# Minibinder substitutions against a polyketide cyclase/dehydrase

The target was a polyketide cyclase/dehydrase from the fungal group leotiomyceta, possibly a single domain of the protein. Its site spanned helices, strands and loops rich in aromatic and aliphatic side chains.

Target sequence: MPRVRIELDIAATPKQVRAVILDFPRYPEWHTSFIKSLTPIPPSRSPFDLIPGDKLVAAFDGSTIEPVVLNNTPAEFRWRGSAFLGAFAGEHYFEFRESEKVDGGCLFVHGEDYVGWLTWLFGEGWLGFARASVVAMYEGFSRDVKTRVEGLKRDGGSAS

Starting minibinder, 64 residues: FYAVLKVIFENPEYIERFIAGLYRALEKLKKAGISKEEYQEKKATIENIIEVAQDVLEIRRAQQ

The predicted pose of the binder on its target:
């Protein structure tokens, strides 16, 4: 099955990186190209309290979907989005691991597993010609996370 | 997955390849050994996606 998996070491703890990912209202301060906004359903629910089965409103450039949360732990935040009655579906995920390369740092894993029945029937070609562009977009998001988290530590000094 | 669809539908060449892939998926579906009801439902879904993709392709070609 096709998938995307991107790893990036960040000079901040896994907990600090996860806090930035779950701080949905502040996304416009550091990233506006791929993910425009995330909002829990209902909007009053804290992102930290999301559990499997809960829904989000996810806004992208020109599109809005309501993915379903599959996992929300200190190690992983994961959701599933779908289209065309579930024919195409993807599980988008972030992992927050201890870095082996940066002391006290986070190995930030960003990826997507494709799970829809038409994705399977379509086969290896699902991503083939579009893979480079999709990977670049997801890498850009990961770099923005790194820049944001490391910038918060440097600029704020004591506030991060 | 939204990113994949966005990338595909912005480029006429990618839309053409996507449509070709959907036709190949229809052929595989004929051979999947599923019930008549499931076959008709999935076939209709794929055909609807082809129609949408063809409409977008025409729009993109007109913009060139």
């Amino acid at each position: 099955m096709p998938r995307v998996r991107i790893e990036l070491d960040i000079a901040a703890t896994p907990k600090q990186v996860r806090a930035v990912i779950l701080d949905f209202p502040r996304y416009p301060e550091w990233h506006t190209s791929f993910i425009k906004s995330l909002t829990p359903i209902p909007p009053s629910r804290s992102p930290f309290d999301l559990i499997p089965g809960d829904k989000l409103v996810a806004a992208f450039d020109g599109s809005t979907i309501e993915p379903v949360v599959l996992n929300n732990t200190p190690a992983e935040f994961r959701w599933r989005g779908s289209a065309f009655l579930g024919a195409f579906a993807g599980e988008h995920y972030f992992e927050f691991r201890e870095s082996e390369k940066v002391d006290g740092g986070c190995l930030f894993v960003h990826g997507e597993d494709y799970v829809g029945w038409l994705t399977w029937l379509f086969g290896e070609g699902w991503l083939g010609f579009a893979r480079a562009s999709v990977v670049a977009m997801y890498e850009g998001f990961s770099r923005d996370v790194k820049t944001r988290v490391e910038g918060l530590k440097r600029d704020g000094g004591s506030a991060s | 997955f939204y990113a994949v669809l966005k990338v595909i539908f912005e480029n006429p060449e990618y839309i053409e390849r996507f449509i070709a892939g959907l036709y190949r998926a229809l052929e595989k579906l004929k051979k999947a050994g599923i019930s008549k009801e499931e076959y008709q439902e999935k076939k209709a879904t794929i055909e609807n996606i082809i129609e949408v993709a063809q409409d977008v392709l025409e729009i993109r070609r007109a913009q060139q």

All structures and binding changes here were computed from predicted interfaces rather than measured. Substitutions always refer to the binder, and the residues they touched belong to the target. The parent sequence is the best design at the start of each round.

## Round 1: p.Phe1Met

Binder Phe1, just ahead of helix 1, lay against target Gly81, Ser82, Ala83, Ala89, Gly90 and Tyr114, with a backbone hydrogen bond to Glu112. Carrying p.Phe1Met, the design was predicted to bind more strongly than the parent sequence, and the substitution was kept.

Met1 retained all these partners except Ala83, and binder Leu22 gained target Leu118. A flexible side chain may have fitted these strands more easily than a rigid ring.

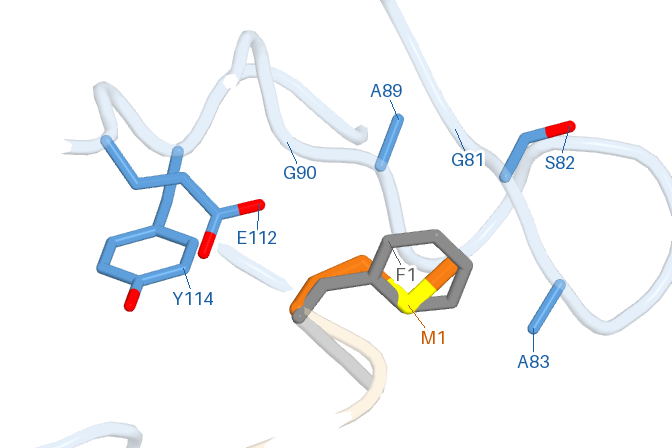
The p.Phe1Met substitution, with the old side chain gray, the new one orange, and target residues including Gly81, Glu112 and Tyr114 blue. The close-ups each come from a single predicted structure, whose polar contacts are dashed; only those that persist from model to model count as bonds in the text.

## Round 2: p.Arg17Lys

Arg17, in binder helix 2, rested on target Phe129. The p.Arg17Lys variant's predicted affinity was maintained, and the parent sequence stayed. Lysine met the same ring, suggesting that either long side chain could cover it.

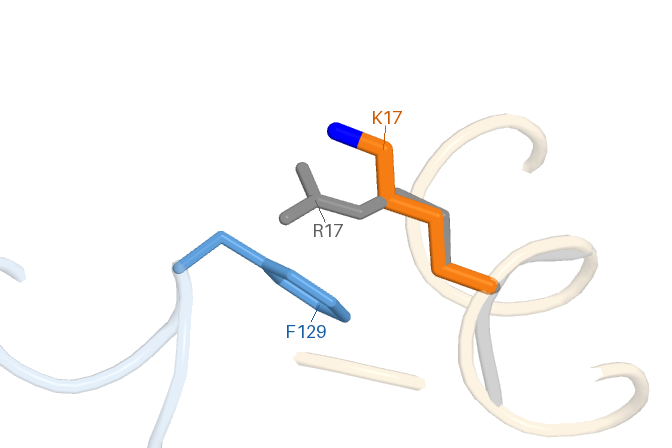
The p.Arg17Lys substitution beside target Phe129.

## Round 3: p.Lys6Ile/p.Phe18Trp

Binder Lys6 in helix 1 grazed target Asp61, while Phe18 in helix 2 contacted Phe88, Phe122 and Trp126. In the double variant, modelled recognition of the target roughly equalled that of the parent sequence, and neither substitution was kept.

Ile6 brushed Phe60 and Met137, and Trp18 exchanged Phe88 for Phe84 and Leu127. Binder Tyr2 switched its hydrogen bond from the backbone of target Asp61 to that of Ser82. Gains and losses may have cancelled.

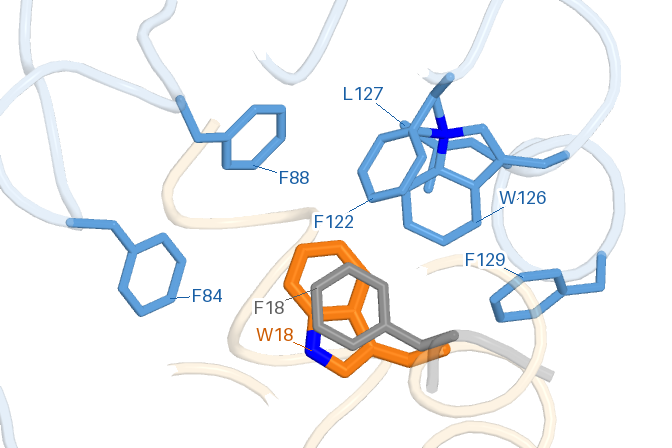
The p.Phe18Trp substitution among target Phe84, Phe88, Phe122 and Trp126.

## Round 4: p.Ile49Val

Ile49, in binder helix 3, touched target Phe84. The substitution had a neutral influence on computed binding and was dropped. Valine still reached Phe84, so the extra carbon of isoleucine appeared dispensable.

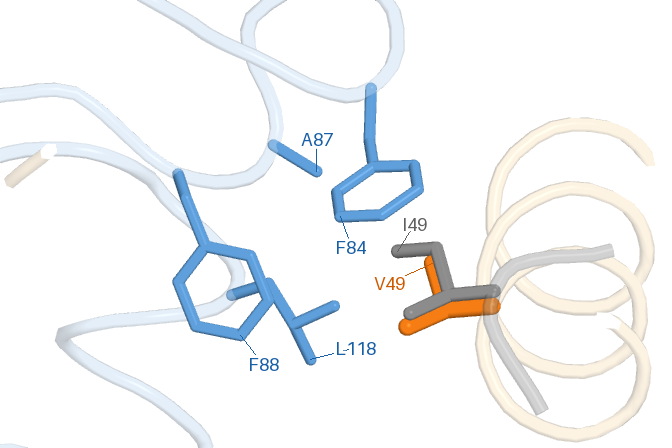
The p.Ile49Val substitution near target Phe84, Ala87, Phe88 and Leu118.

## Round 5: p.Leu22Glu

Leu22, in binder helix 2, sat against target Leu118 and Phe122. Compared with the parent sequence, the variant showed essentially no change in predicted affinity and was not adopted.

Glu22 only skimmed Leu118 and Trp126. Binder Ala25 lost target Leu121, while binder Thr45 gained Phe84. The contacts did not explain why a charge was tolerated beside this nonpolar patch.

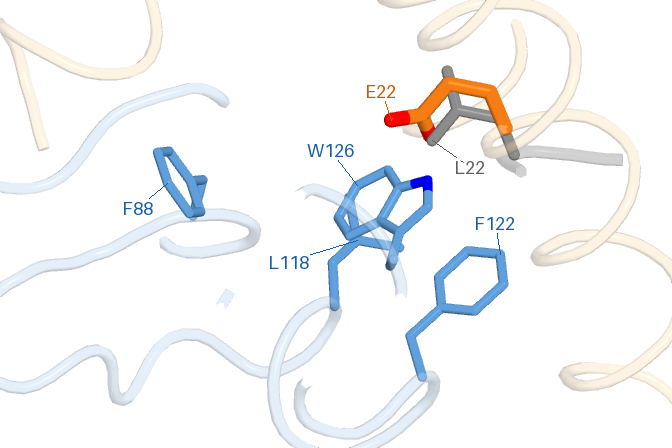
The p.Leu22Glu substitution near target Leu118, Phe122 and Trp126.

## Round 6: p.Ile8Pro

Ile8, in binder helix 1, leaned on target Phe129. Carrying p.Ile8Pro, the design was expected to bind much like the parent sequence, which was retained.

Pro8 touched Leu127 as well as Phe129, but binder Val4 lost target Val134 and binder Phe18 lost Phe122. Proline usually disrupts helices, but perhaps cost little this late in helix 1.

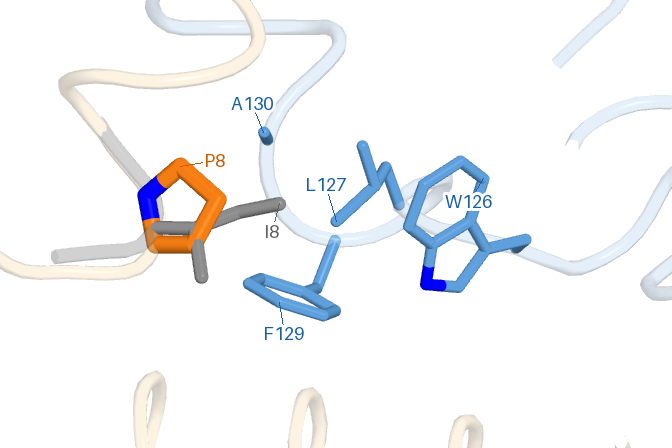
The p.Ile8Pro substitution beside target Leu127 and Phe129.

## Round 7: p.Leu5Met

Leu5, in binder helix 1, contacted target Trp126. The variant's computed affinity held steady, and the substitution was set aside.

Met5 added Ala83, Phe84 and Phe88, while binder Phe18 lost Trp126. That loss, or the cost of ordering a flexible chain, may have offset the wider reach.

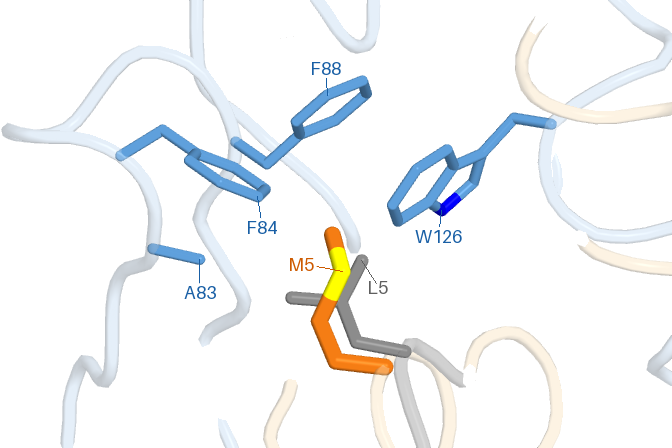
The p.Leu5Met substitution among target Ala83, Phe84, Phe88 and Trp126.

## Round 8: p.Ala3Gly/p.Val4Leu

In binder helix 1, Ala3 touched target Val134, Met137 and Tyr138, and Val4 touched Tyr114, Trp126 and Val134. Predicted recognition by the double variant matched that of the parent sequence, which stayed in place.

Leu4 added Phe88 and Leu127, whereas Gly3 made only glancing contacts. Glycine's lack of a side chain and low helix propensity may have masked a benefit from leucine, though neither was tested alone.

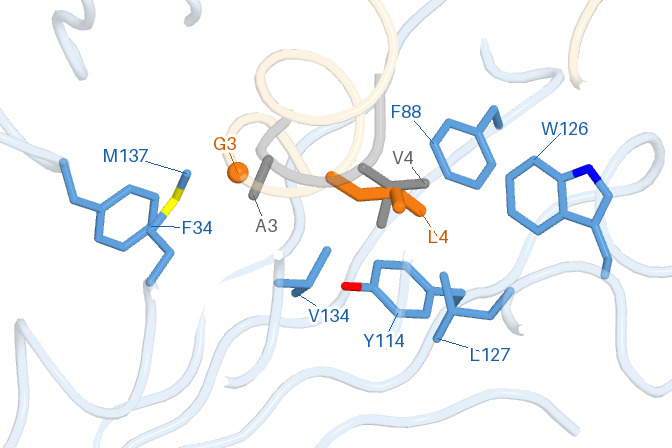
The p.Ala3Gly/p.Val4Leu pair near target Phe88, Tyr114, Trp126 and Met137.

## Round 9: p.Phe18Tyr/p.Ile46Asn

Binder Phe18 sat among target Phe88, Phe122 and Trp126, and Ile46 in helix 3 covered Trp117 and Leu118. Together, the substitutions disfavored modelled binding and were discarded.

Tyr18 kept all three aromatic partners, but Asn46 lost Trp117, and binder Ala25 and Leu29 both lost target Leu121. Added polarity against a nonpolar surface was a plausible cause, although the two effects could not be separated.

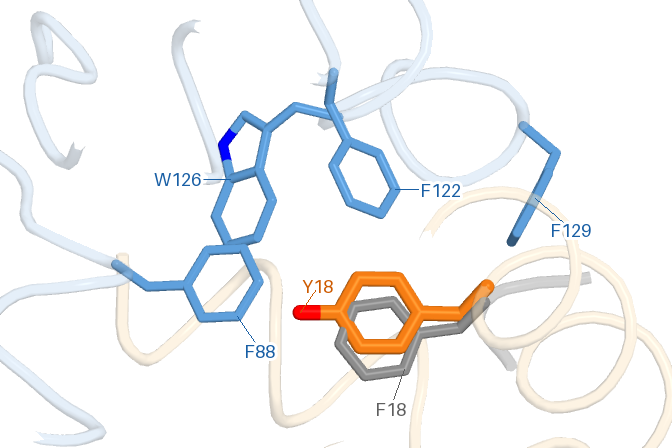
The p.Phe18Tyr substitution among target Phe88, Phe122, Trp126 and Phe129.

## Round 10: p.Lys42His

Lys42, in binder helix 3, lay on target Trp117. Relative to the parent sequence, the variant showed no clear change in predicted affinity and was not kept. Histidine also met Trp117, its ring apparently standing in for the lysine chain.

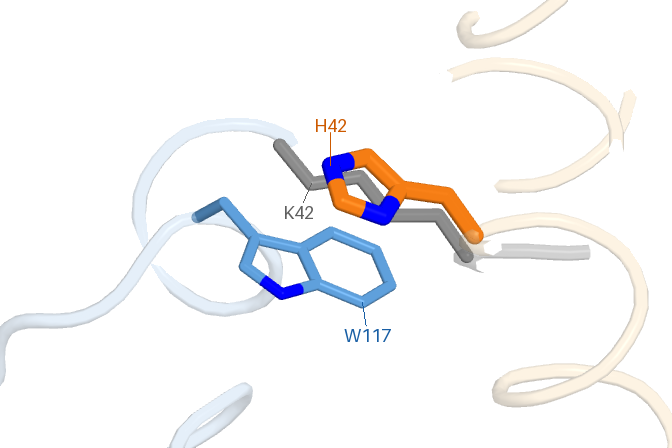
The p.Lys42His substitution beside target Trp117.

## Round 11: p.Gly21Leu

Gly21, in binder helix 2, scarcely reached target Phe122. Carrying p.Gly21Leu, the design was predicted to be a stronger binder and became the parent sequence.

Leu21 engaged Phe122, Trp126 and Phe129, and binder Met1, Ala3 and Val7 gained partners, although Phe18 lost Trp126. Leucine probably filled a gap between the aromatic rings and may also have steadied the helix.

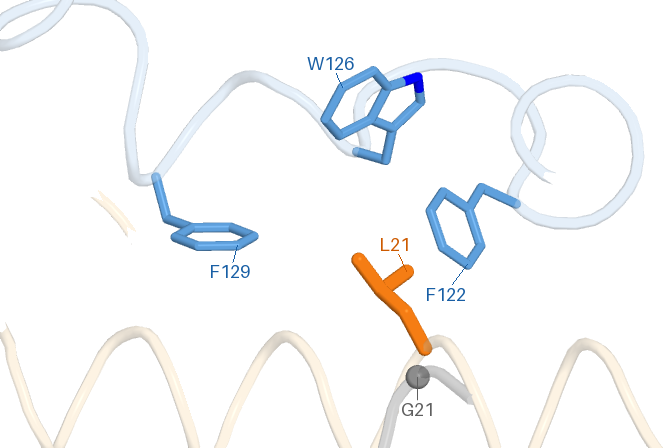
The p.Gly21Leu substitution among target Phe122, Trp126 and Phe129.

## Round 12: p.Val4Leu/p.Leu5Phe

Binder Val4 now touched target Phe88, Tyr114, Trp126 and Val134, while Leu5 touched Phe88. The double variant's computed affinity increased over that of the parent sequence, and both substitutions were carried forward.

Leu4 kept the same partners, and Phe5 reached both Phe84 and Phe88. The larger nonpolar side chains likely filled this aromatic region more fully. Neither could be credited alone, since Leu4 had previously appeared only alongside Gly3.

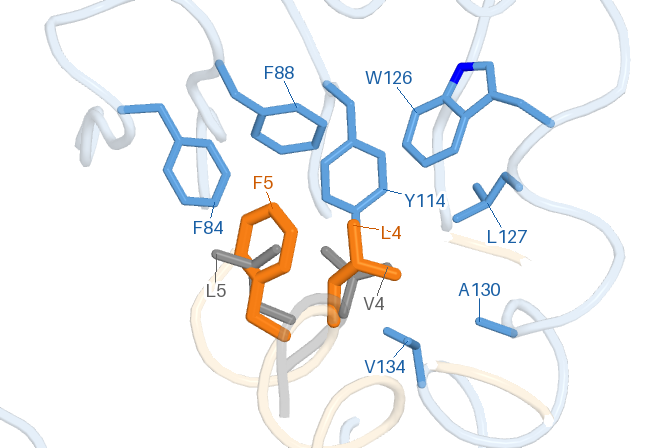
The p.Val4Leu/p.Leu5Phe pair among target Phe84, Phe88, Tyr114 and Trp126.

## Round 13: p.Ile49Val

Binder Ile49 still rested on target Phe84. In the p.Ile49Val variant, modelled recognition was level with that of the updated parent sequence, and isoleucine stayed.

Val49 held Phe84, which binder Phe18 and Thr45 also reached. As in round 4, the smaller branched residue seemed sufficient.

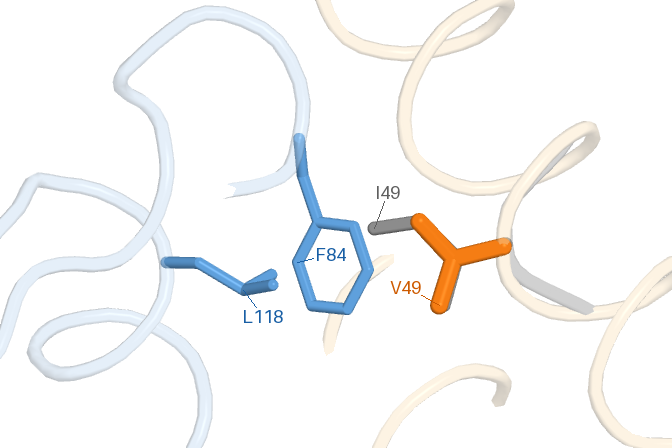
The p.Ile49Val substitution near target Phe84 and Leu118.

## Round 14: p.Phe5Tyr/p.Leu21Ile

Binder Phe5 contacted target Phe84 and Phe88, and Leu21 contacted Phe122, Trp126 and Phe129. The pair of substitutions strongly disfavored predicted binding and was rejected.

Ile21 kept its partners, but Tyr5 had no stable contact with the target, and binder Met1 lost Gly81 and Ser82. The tyrosine hydroxyl may have been hard to bury between nonpolar rings, though isoleucine's different branching could also have contributed.

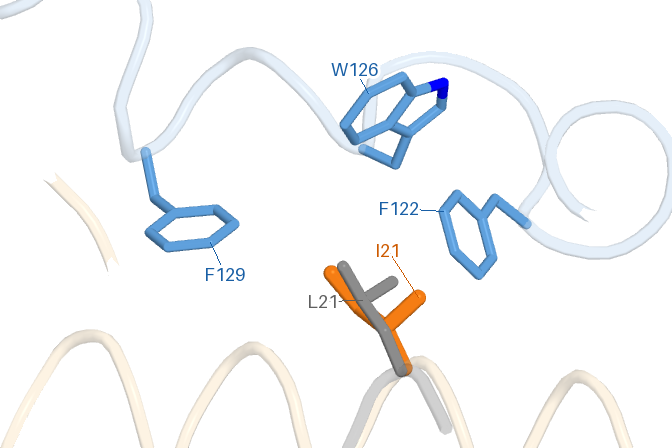
The p.Leu21Ile substitution among target Phe122, Trp126 and Phe129.

## Round 15: p.Tyr14Phe

Tyr14, in binder helix 2, lay against target Phe129 and hydrogen-bonded to its backbone. Compared with the parent sequence, the variant showed about the same computed affinity and was not adopted.

Phe14 lost the hydrogen bond but touched both Phe129 and Ala130, suggesting that the ring mattered more than the hydroxyl.

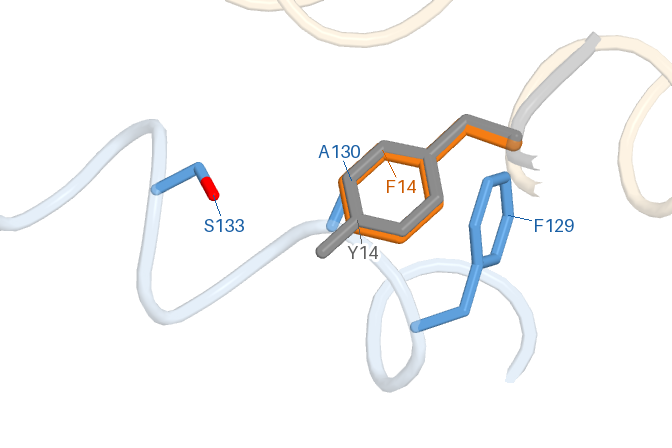
The p.Tyr14Phe substitution near target Phe129, Ala130 and Ser133.

## Round 16: p.Lys42Glu/p.Thr45Pro

Lys42 and Thr45, in binder helix 3, both contacted target Trp117. Carrying both substitutions, the design was predicted to bind far more weakly than the parent sequence, and neither was kept.

Glu42 made no lasting contact, Pro45 only grazed Trp117, and binder Leu29 lost target Leu121. Proline may have distorted the helix, and glutamate may have suited the tryptophan ring poorly, but their shares remained unresolved.

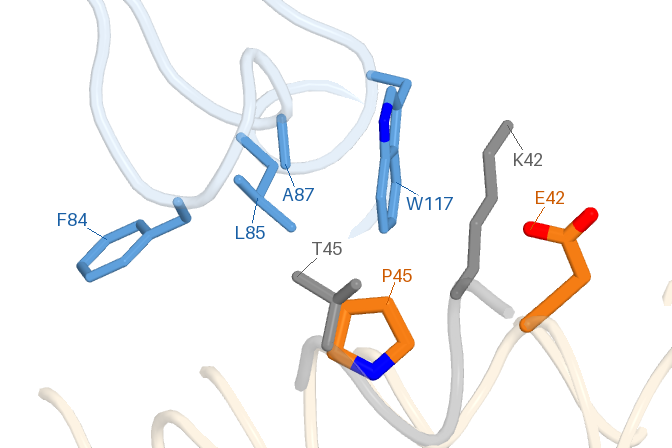
The p.Lys42Glu/p.Thr45Pro pair near target Phe84, Leu85, Ala87 and Trp117.

## The resulting design

The best design came from round 12 and carried p.Phe1Met/p.Val4Leu/p.Leu5Phe/p.Gly21Leu. Its predicted binding was far better than that of the starting design, and its interface was modelled with confidence.

Final sequence: MYALFKVIFENPEYIERFIALLYRALEKLKKAGISKEEYQEKKATIENIIEVAQDVLEIRRAQQ

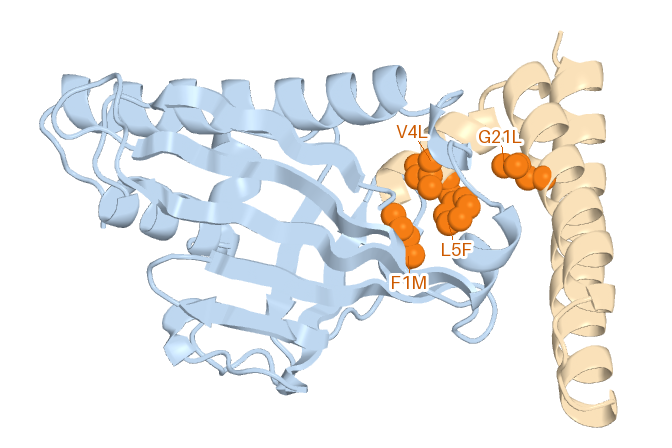
The final complex, with the target pale blue, the binder pale orange and the side chains that differ from the start as orange spheres.

## What this target wants from a binder

The predictions favored nonpolar side chains fitted to the target's aromatic surface. These were methionine at binder position 1 against the strands, leucine and phenylalanine together at 4 and 5 around target Phe88, and leucine at 21 among target Phe122, Trp126 and Phe129.

Supporting contacts came from aromatic rings at binder positions 14 and 18, isoleucine or valine at 49, and Lys42, Thr45 and Ile46 over target Trp117. Positions 8, 17 and 22 tolerated the alternatives tried, as did 42 with histidine, and extra contacts alone did not ensure a predicted gain.

The predictions disfavored Tyr5 with Ile21, Tyr18 with Asn46, and Glu42 with Pro45. Although tested only as pairs, these suggested avoiding new polar groups at binder positions 5, 18 and 46, and acidic or helix-breaking residues facing target Trp117.